The target is a RICIN domain-containing protein from Streptomyces, possibly just one domain of it: GVRIGGRSLKPALVSTTLPGDGTVYRLVARHSGQAADVVGRRTTDGTPIQQWPLLDQTNQKWTFVKTGDGYYKIKGVGSGKLLEIGGLSRADGGTAGIWGDAAAPQQHWAVTPTGDGHFVLINRYSGLSLAVDEGSTANAAAVEQQPYTSQTHQQWKIVPF

The starting design is a 65-residue minibinder: QLSPEELGLPKAERARKLRIIKLKDEIRKLAVVVNGYFKKGNQKQHDIWAERLHEVYRMLREAKA

Here is the predicted structure of the unmutated complex.
Amino acid sequence: GVRIGGRSLKPALVSTTLPGDGTVYRLVARHSGQAADVVGRRTTDGTPIQQWPLLDQTNQKWTFVKTGDGYYKIKGVGSGKLLEIGGLSRADGGTAGIWGDAAAPQQHWAVTPTGDGHFVLINRYSGLSLAVDEGSTANAAAVEQQPYTSQTHQQWKIVPF
Amino acid sequence: QLSPEELGLPKAERARKLRIIKLKDEIRKLAVVVNGYFKKGNQKQHDIWAERLHEVYRMLREAKA
């Protein structure tokens, strides 16, 4: 098995396989080995996303739901709400969070393989990539959007639970 | 700590960047407290501190705008 954050996990998606319906995944930032984590295990609209060490908790569990036109909704298991970029931001640094499904493009993501087992998650509304603020490896660093520059803090493993 | 390039910014922008650094440090500290109460099974204290942590993230978002 592949080890991320010092724990043995199921193999990450490989060979450019896109996420399957019904499977629960971690999103693990390449640079830090840490998970996309809903801050404070809160379930309210606007709750931000941080990077945090891997835990077996629902605020680090995500499902992928096809939109039918080439994008995905990324639904938090703990909240039932969608990963989005808050405030309809198109700016570098716009904060990721959860929000109830509004059928809106900032809640839709292109899931683009890098070819080496990682993925870039591109926000439909902004065209920017899901990323960790300033490439920080620190616990609780914010997850946001950034212009894609092929950096490892902008690349994610999609790891089945 | 501001980078060499950031030290050359106007005074108001330097102050904004320093506030962002302080908010990030507070977030790290609060995240430890929140997860500590979760591990102890103290749901009431967890919820109180998780709400505070969310508020500090909101302040960070505003400071970065």
């Amino acid at each position: 098995g592949v080890r991320i954050g010092g724990r043995s996990l199921k193999p990450a998606l490989v060979s450019t396989t896109l996420p399957g319906d019904g499977t629960v995944y971690r999103l693990v930032a390449r640079h830090s080995g840490q998970a996309a984590d809903v801050v404070g295990r809160r379930t309210t609209d606007g709750t931000p996303i941080q990077q945090w060490p891997l835990l077996d908790q629902t605020n680090q569990k995500w499902t992928f739901v096809k939109t039918g036109d080439g994008y995905y909704k990324i639904k938090g298991v703990g909240s039932g709400k969608l990963l989005e970029i808050g405030g309809l931001s198109r700016a570098d640094g716009g904060t990721a969070g959860i929000w109830g499904d509004a059928a809106a493009p900032q809640q839709h993501w292109a899931v683009t393989p890098t070819g080496d087992g990682h993925f870039v998650l591109i926000n439909r509304y902004s065209g920017l990539s899901l990323a960790v603020d300033e490439g920080s490896t620190a616990n609780a660093a914010a997850v946001e959007q950034q212009p894609y520059t092929s950096q490892t803090h902008q690349q994610w493993k999609i790891v089945p639970f | 700590q501001l980078s060499p390039e950031e030290l050359g910014l106007p005074k108001a922008e330097r102050a904004r960047k320093l506030r962002i650094i302080k908010l990030k440090d507070e977030i790290r500290k609060l995240a430890v407290v929140v997860n500590g109460y979760f591990k102890k099974g103290n749901q009431k204290q967890h919820d109180i501190w998780a709400e505070r942590l969310h508020e500090v993230y909101r302040m960070l978002r505003e400071a970065k705008a």

The site is mostly loops, including target residues V39 to R42 and D133 to A142, with Q50 and W52 on a strand. The binder faces it with its second and third helices. All structures and binding outcomes here are computational estimates, and none has been measured. Each mutant carries one or more swaps in the binder and is compared with the template, the best design so far.

Problem: What happens with I27R and N35L, both in helix 2?

Solution: Predicted affinity falls, and the starting design remains the template. I27 only grazes target A140, while N35 hydrogen-bonds to target R41 and rests against W52. Leucine cannot make that bond, but the mutant has no reliable pose to show which swap is responsible.

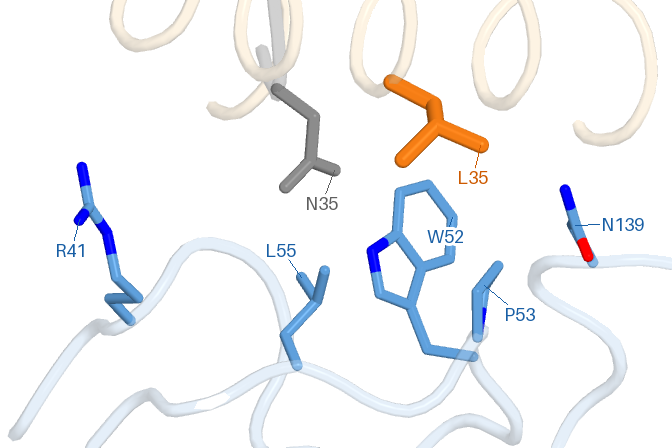
N35L is shown near target R41, W52 and P53, with the old side chain gray, the new one orange and target residues blue. Dashes in these pictures mark polar contacts in a single prediction; the discussion ignores those that don't recur across predictions.

Problem: How does I27R fare alongside F38E, further along helix 2?

Solution: This mutant ranks worse and is dropped. F38 lies against target R41 and Q57, and glutamate trades its broad ring for a negative charge. The new placement is too uncertain to reveal what either replacement touches.

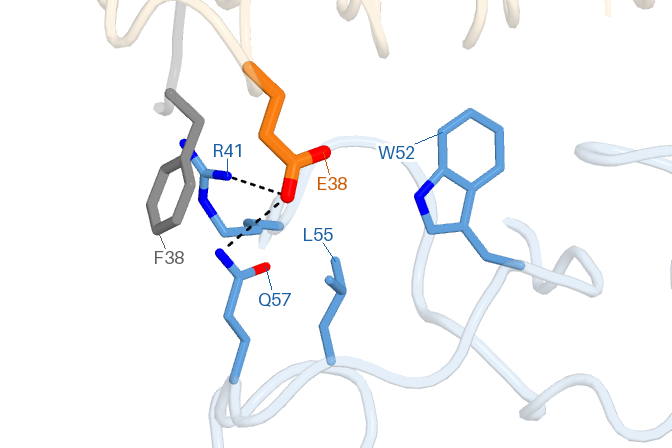
F38E is shown with target R41, W52, L55 and Q57.

Problem: What comes of V34W and N35M in helix 2, with Y57L in helix 3?

Solution: Predicted binding is sharply reduced, so the template stands. V34 only brushes target G40 and R41. Binder Y57 packs against target V39, P48 and A142 and hydrogen-bonds to Q50 and the A140 backbone. The swaps add bulk at 34 and remove polar groups at 35 and 57, but no dependable pose emerges to separate these effects.

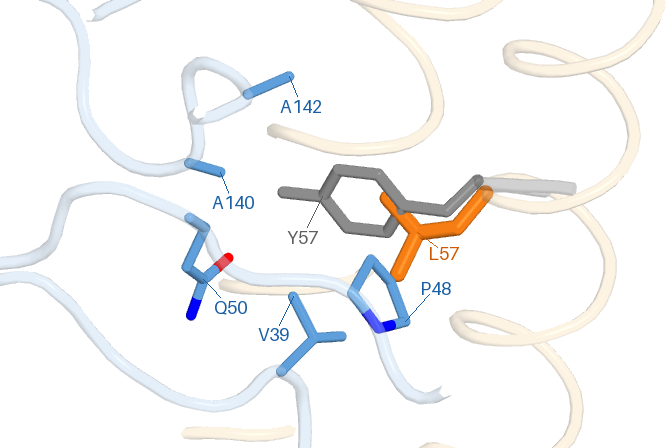
Y57L appears among target V39, P48, Q50 and A140, with the mutant laid onto the template's pose.

Problem: What do A15E and I27R in helix 2 do together with H54L in helix 3?

Solution: Predicted affinity rises greatly, and this becomes the template. Where isoleucine barely reached, R27 packs against target A140 and hydrogen-bonds to its backbone. L54 gives up histidine's hydrogen bond to target R42, keeps the packing on R42 and P48, and adds V39, a natural nonpolar partner. Binder D47 gains a salt bridge to target R42. Position 15 makes no lasting contact before or after, so the other swaps are the likelier contributors.

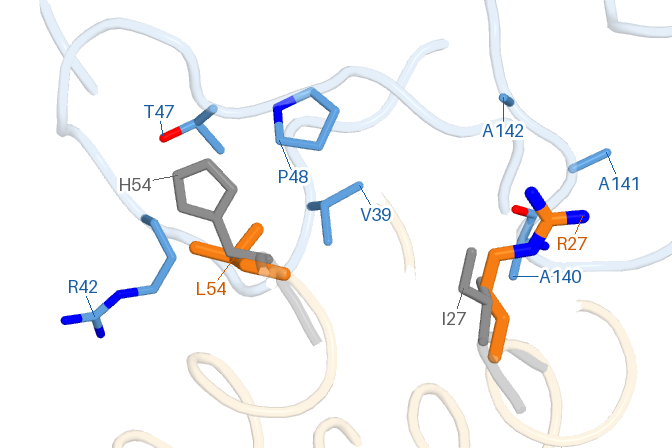
H54L and I27R are shown with target V39, R42, P48 and A140.

Problem: On this template, what does N35L do alone?

Solution: Predicted binding is improved, and L35 is carried forward. The hydrogen bond to target R41 goes, but leucine covers both W52 and P53, whose rings suit a hydrocarbon side chain. Binder A31, V34 and F38 pick up target N139, W52 and L55, respectively, while H46 and A50 lose packing on target R41 and G40. The first mutant also had R27 and L35, so their value appears to depend on L54, E15 or both.

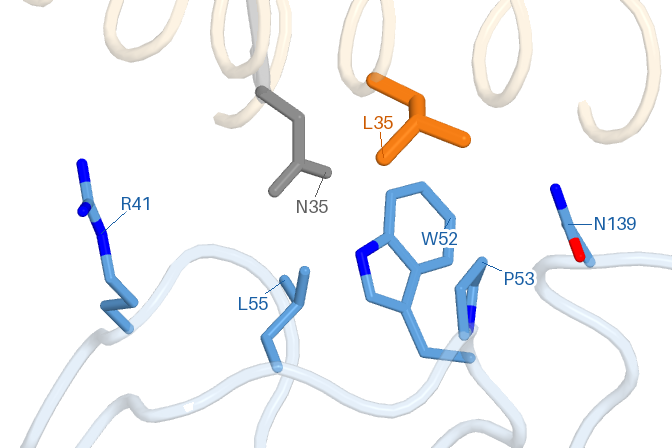
N35L is shown beside target R41, W52, P53 and L55.

Problem: How does the binder respond to A31S in helix 2, with L53M and L54M in helix 3?

Solution: It ranks far worse, and the swaps are discarded. A31 sits against target W52 and N139, L53 against V39, and L54 against V39, R42 and P48. A polar serine and flexible methionines may fit these surfaces less well, though the model cannot place this mutant with confidence.

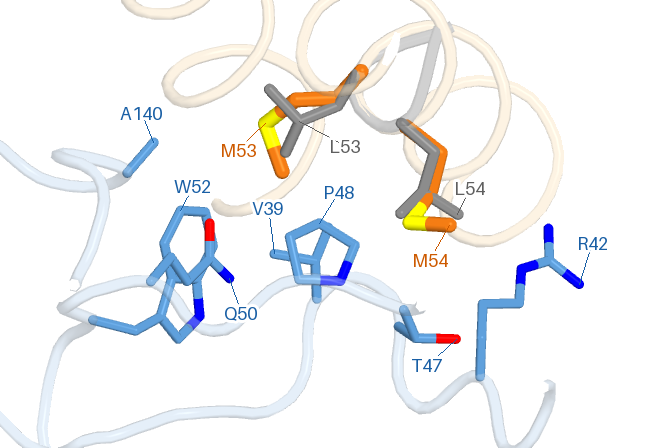
L54M and L53M are shown near target V39, R42, P48 and W52.

Problem: What follows from R27Y and L54K?

Solution: Predicted affinity drops steeply, leaving the template in place. The binder docks differently: instead of meeting target A140, Y27 packs against G87 and W99 and hydrogen-bonds to the G87 backbone. K54 holds no stable contact. Lysine plausibly suits the old position poorly, bringing positive charge to target R42 and the nonpolar V39 and P48.

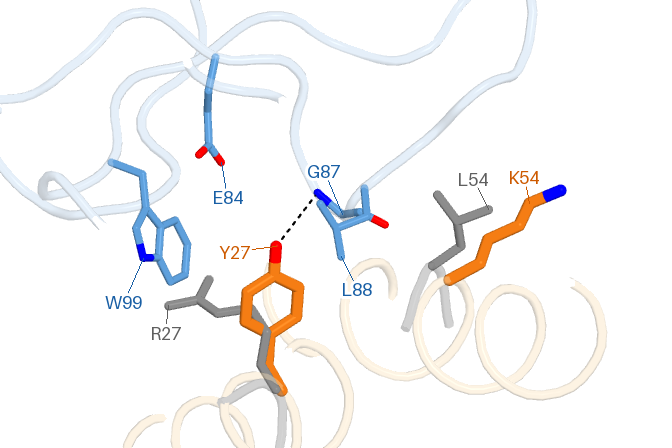
R27Y and L54K are shown with target E84, G87, L88 and W99, the old binder laid onto the new pose.

Problem: What about a set of aromatic swaps, R27Y, A31W and L53F?

Solution: The mutant ranks much worse and is set aside. The original residues meet target A140, W52 and N139, and V39, respectively. Large rings could crowd these contacts, especially in place of a small alanine, but without a trustworthy pose that remains an inference.

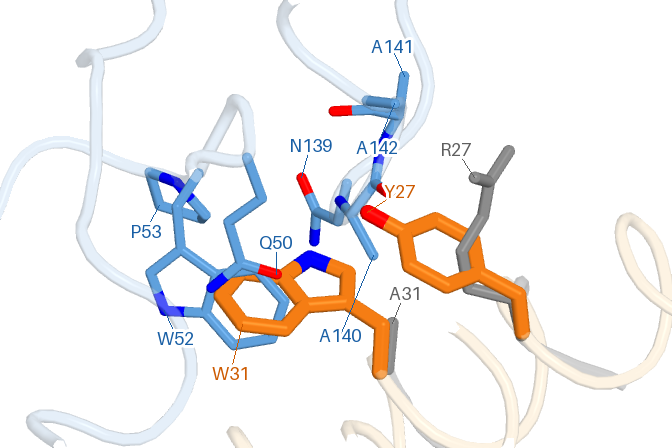
A31W and R27Y appear near target W52, N139 and A140, with the mutant laid onto the template's pose.

Problem: What does M59K, in helix 3, do?

Solution: Predicted binding is essentially unchanged, and the template keeps M59. Neither methionine nor lysine makes steady contact with the target, which probably explains why the added charge matters so little.

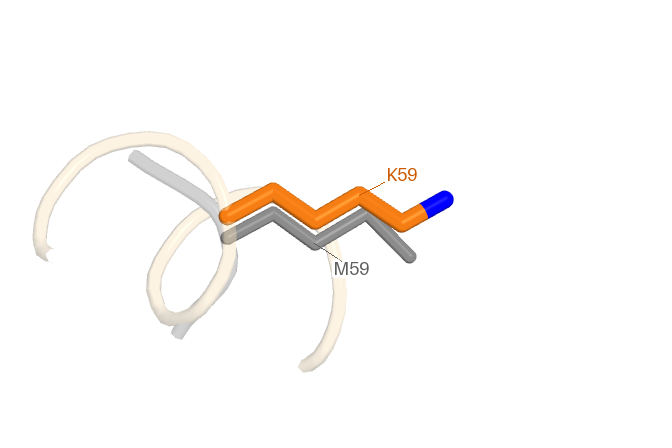
M59K is shown with no target residue close enough to draw.

Problem: What happens when R27I and L54H restore the starting residues?

Solution: Predicted affinity falls a long way, so R27 and L54 stay. The swaps remove the arginine that meets target A140 and the leucine that spans V39, R42 and P48, and no convincing pose remains. Since binder E15 and L35 are still present, the pair at 27 and 54 appears important, though their shares cannot be separated.

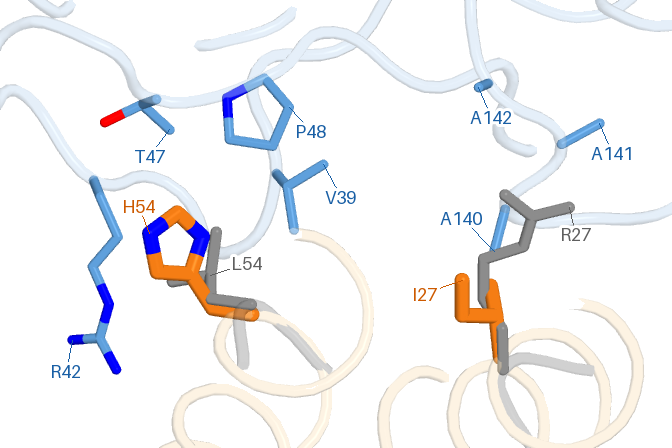
L54H and R27I appear with target V39, R42, P48 and A140, the mutant laid onto the template's pose.

Problem: How do R27M and L53A compare with the template?

Solution: They rank far worse and are not kept. Methionine lacks arginine's hydrogen-bond donors for the target A140 backbone, and alanine may be too short to replace leucine against V39. Either could matter, as the binder's position is unresolved.

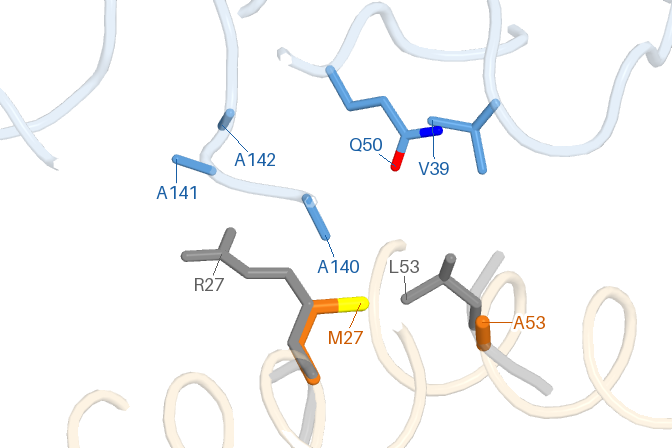
R27M and L53A appear near target V39, Q50 and A140, with the mutant laid onto the template's pose.

Problem: What is the effect of V34A, in helix 2?

Solution: Predicted binding is greatly reduced, and valine stays. V34 packs against target W52, whereas alanine makes no stable contact. Binder L53 gains a contact with target A140, evidently without compensating. This lone swap suggests that valine's branches provide valuable cover for the tryptophan.

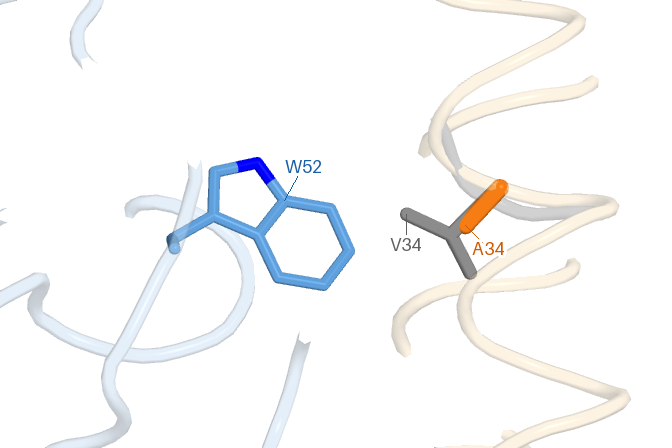
V34A is shown beside target W52.

Problem: What do A31T and F38Y, both in helix 2, bring?

Solution: A large fall in predicted affinity keeps them out of the template. A31 touches target W52 and N139, and F38 now touches L55 and Q57. Each swap adds a hydroxyl, and threonine also branches beside the backbone, which helices tend to disfavor. The modelled pose is too doubtful to identify a cause.

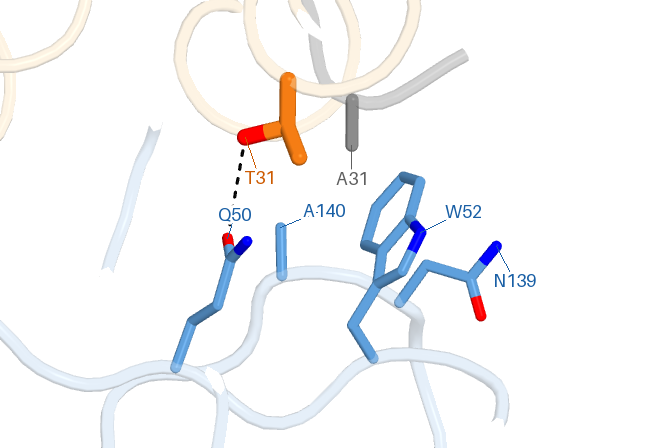
A31T is shown with target Q50, W52, N139 and A140.

Problem: How does R61L, near the end of helix 3, turn out?

Solution: It ranks about the same, so R61 is retained. Arginine grazes target G46 and T95, and leucine grazes only T95. Such marginal contact seems to ask little of the side chain.

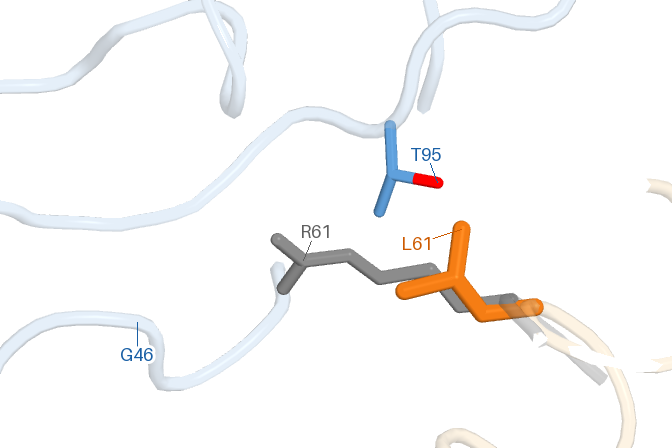
R61L is shown near target G46 and T95.

Problem: What does L53W do on its own?

Solution: The mutant ranks far worse, and leucine stays. L53 packs against target V39, while the tryptophan version finds no credible pose. The ring may be too large here. Methionine, phenylalanine and alanine also appear only in poorly ranked mutants, hinting that leucine's particular shape matters, although those carry other swaps.

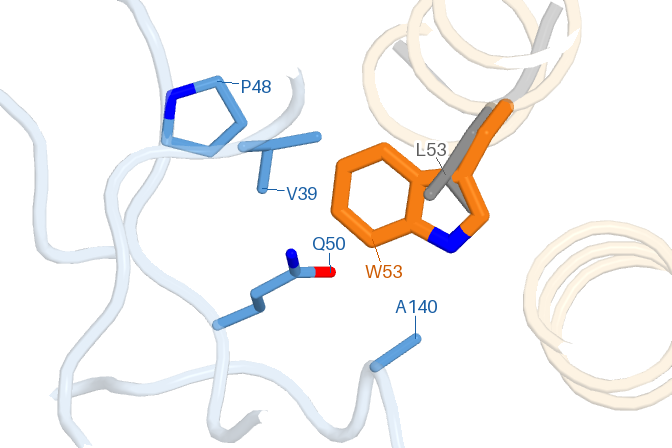
L53W appears among target V39, P48, Q50 and A140, with the mutant laid onto the template's pose.

Problem: What results from L35F in helix 2, with A50D and E51K in helix 3?

Solution: Predicted binding is much reduced, and the template holds. F35 keeps target W52 but exchanges P53 for L55. Where alanine barely touched, D50 packs against target R42 and forms a salt bridge, while K51 loses glutamate's bridge to that same arginine. Binder H46 gains a hydrogen bond to the target G40 backbone, but R27 loses target A140 and A31 loses N139. Losing hold of that loop may outweigh the new contacts.

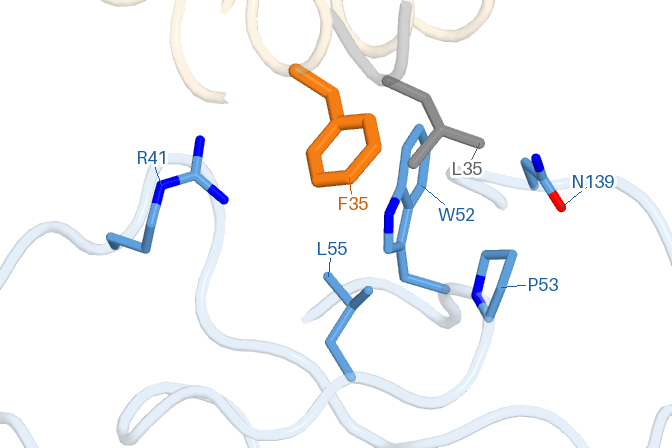
L35F is shown with target W52, P53, L55 and N139.

Problem: How do R27F and Y57W fare?

Solution: Predicted affinity falls sharply, and neither is adopted. Binder R27 and Y57 both hydrogen-bond to the target A140 backbone. Phenylalanine cannot do so, and tryptophan may be too bulky among target V39, P48 and A142. With no secure pose, neither explanation can be checked.

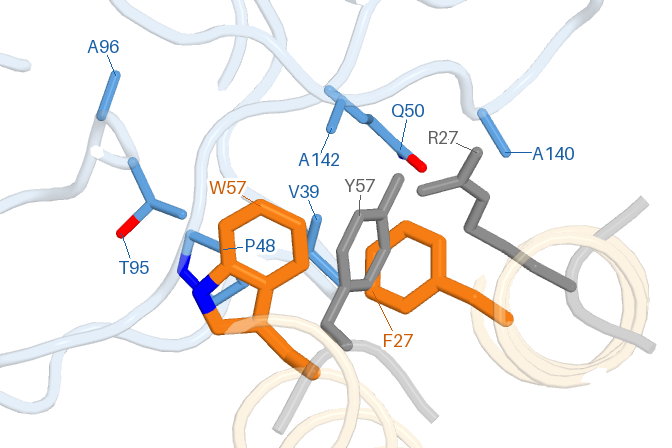
Y57W and R27F are shown near target V39, P48, Q50 and A140.

Problem: What happens when F38E is paired with Y57L?

Solution: The mutant ranks better and becomes the template. E38 keeps phenylalanine's contact with target L55, gives up Q57, and adds a salt bridge to R41 and a hydrogen bond to W52. A carboxylate suits both the positive arginine and the tryptophan's ring NH. Of tyrosine's contacts, L57 keeps only target V39. Binder H46 gains packing on target G40 and R41, and L53 moves from V39 to A140. Meanwhile, binder K24 loses its bridge to target D133, and R27 its backbone hydrogen bond.

The glutamate's new bonds may outweigh these losses, but neither swap is tested alone. Each appeared earlier in a mutant that ranked worse, so context seems to matter.

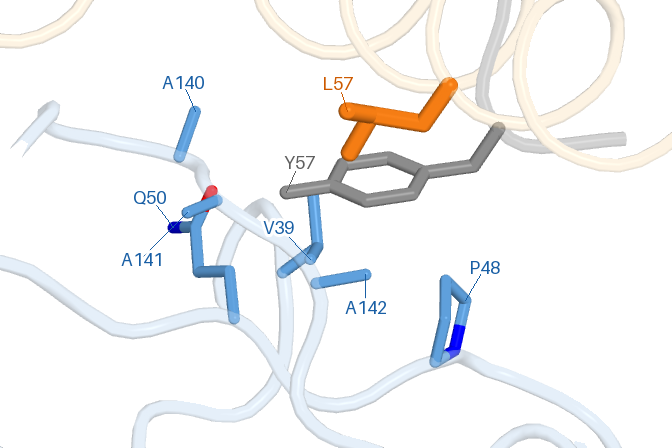
Y57L is shown with target V39, P48, Q50 and A140.

This is the best design overall, carrying A15E, I27R, N35L, F38E, H54L and Y57L. It ranks far better than the start and has a confidently predicted interface: QLSPEELGLPKAERERKLRIIKLKDERRKLAVVVLGYEKKGNQKQHDIWAERLLEVLRMLREAKA

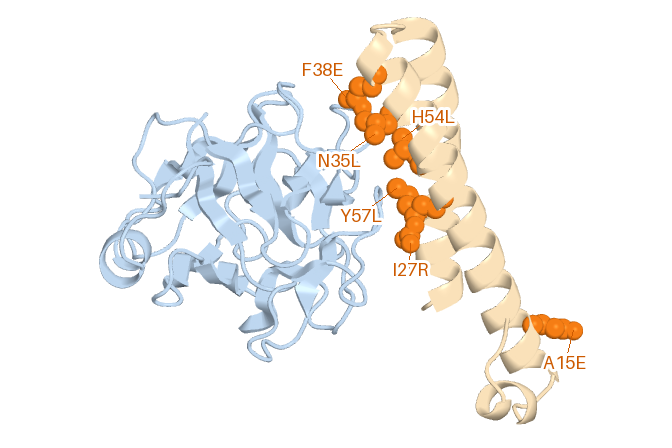
The whole final complex is shown with the target pale blue, the binder pale orange and the side chains that differ from the start as orange spheres.

For this target, the predictions favor modest nonpolar side chains over two patches. Binder A31, V34, L35 and L53 gather around target W52, while binder L54 and L57 cover target V39, with L54 also reaching P48 and R42. Arginine is favored at binder position 27, against target A140, though its hydrogen bond appears dispensable.

Around these patches, the predicted interface pairs opposite charges: binder E38 with target R41, binder E51 with target R42, and binder K24 and K64 with the target's acidic D133 and E134 region. Binder Q43 and H46 also hydrogen-bond to target R41. Positions 59 and 61 tolerate the swaps tried.

The clearest things to avoid, by these predictions, are alanine at binder position 34 and tryptophan at 53. Combined swaps argue more tentatively against aromatic rings at 27, anything larger than alanine at 31, and lysine at 51 or 54, near target R42.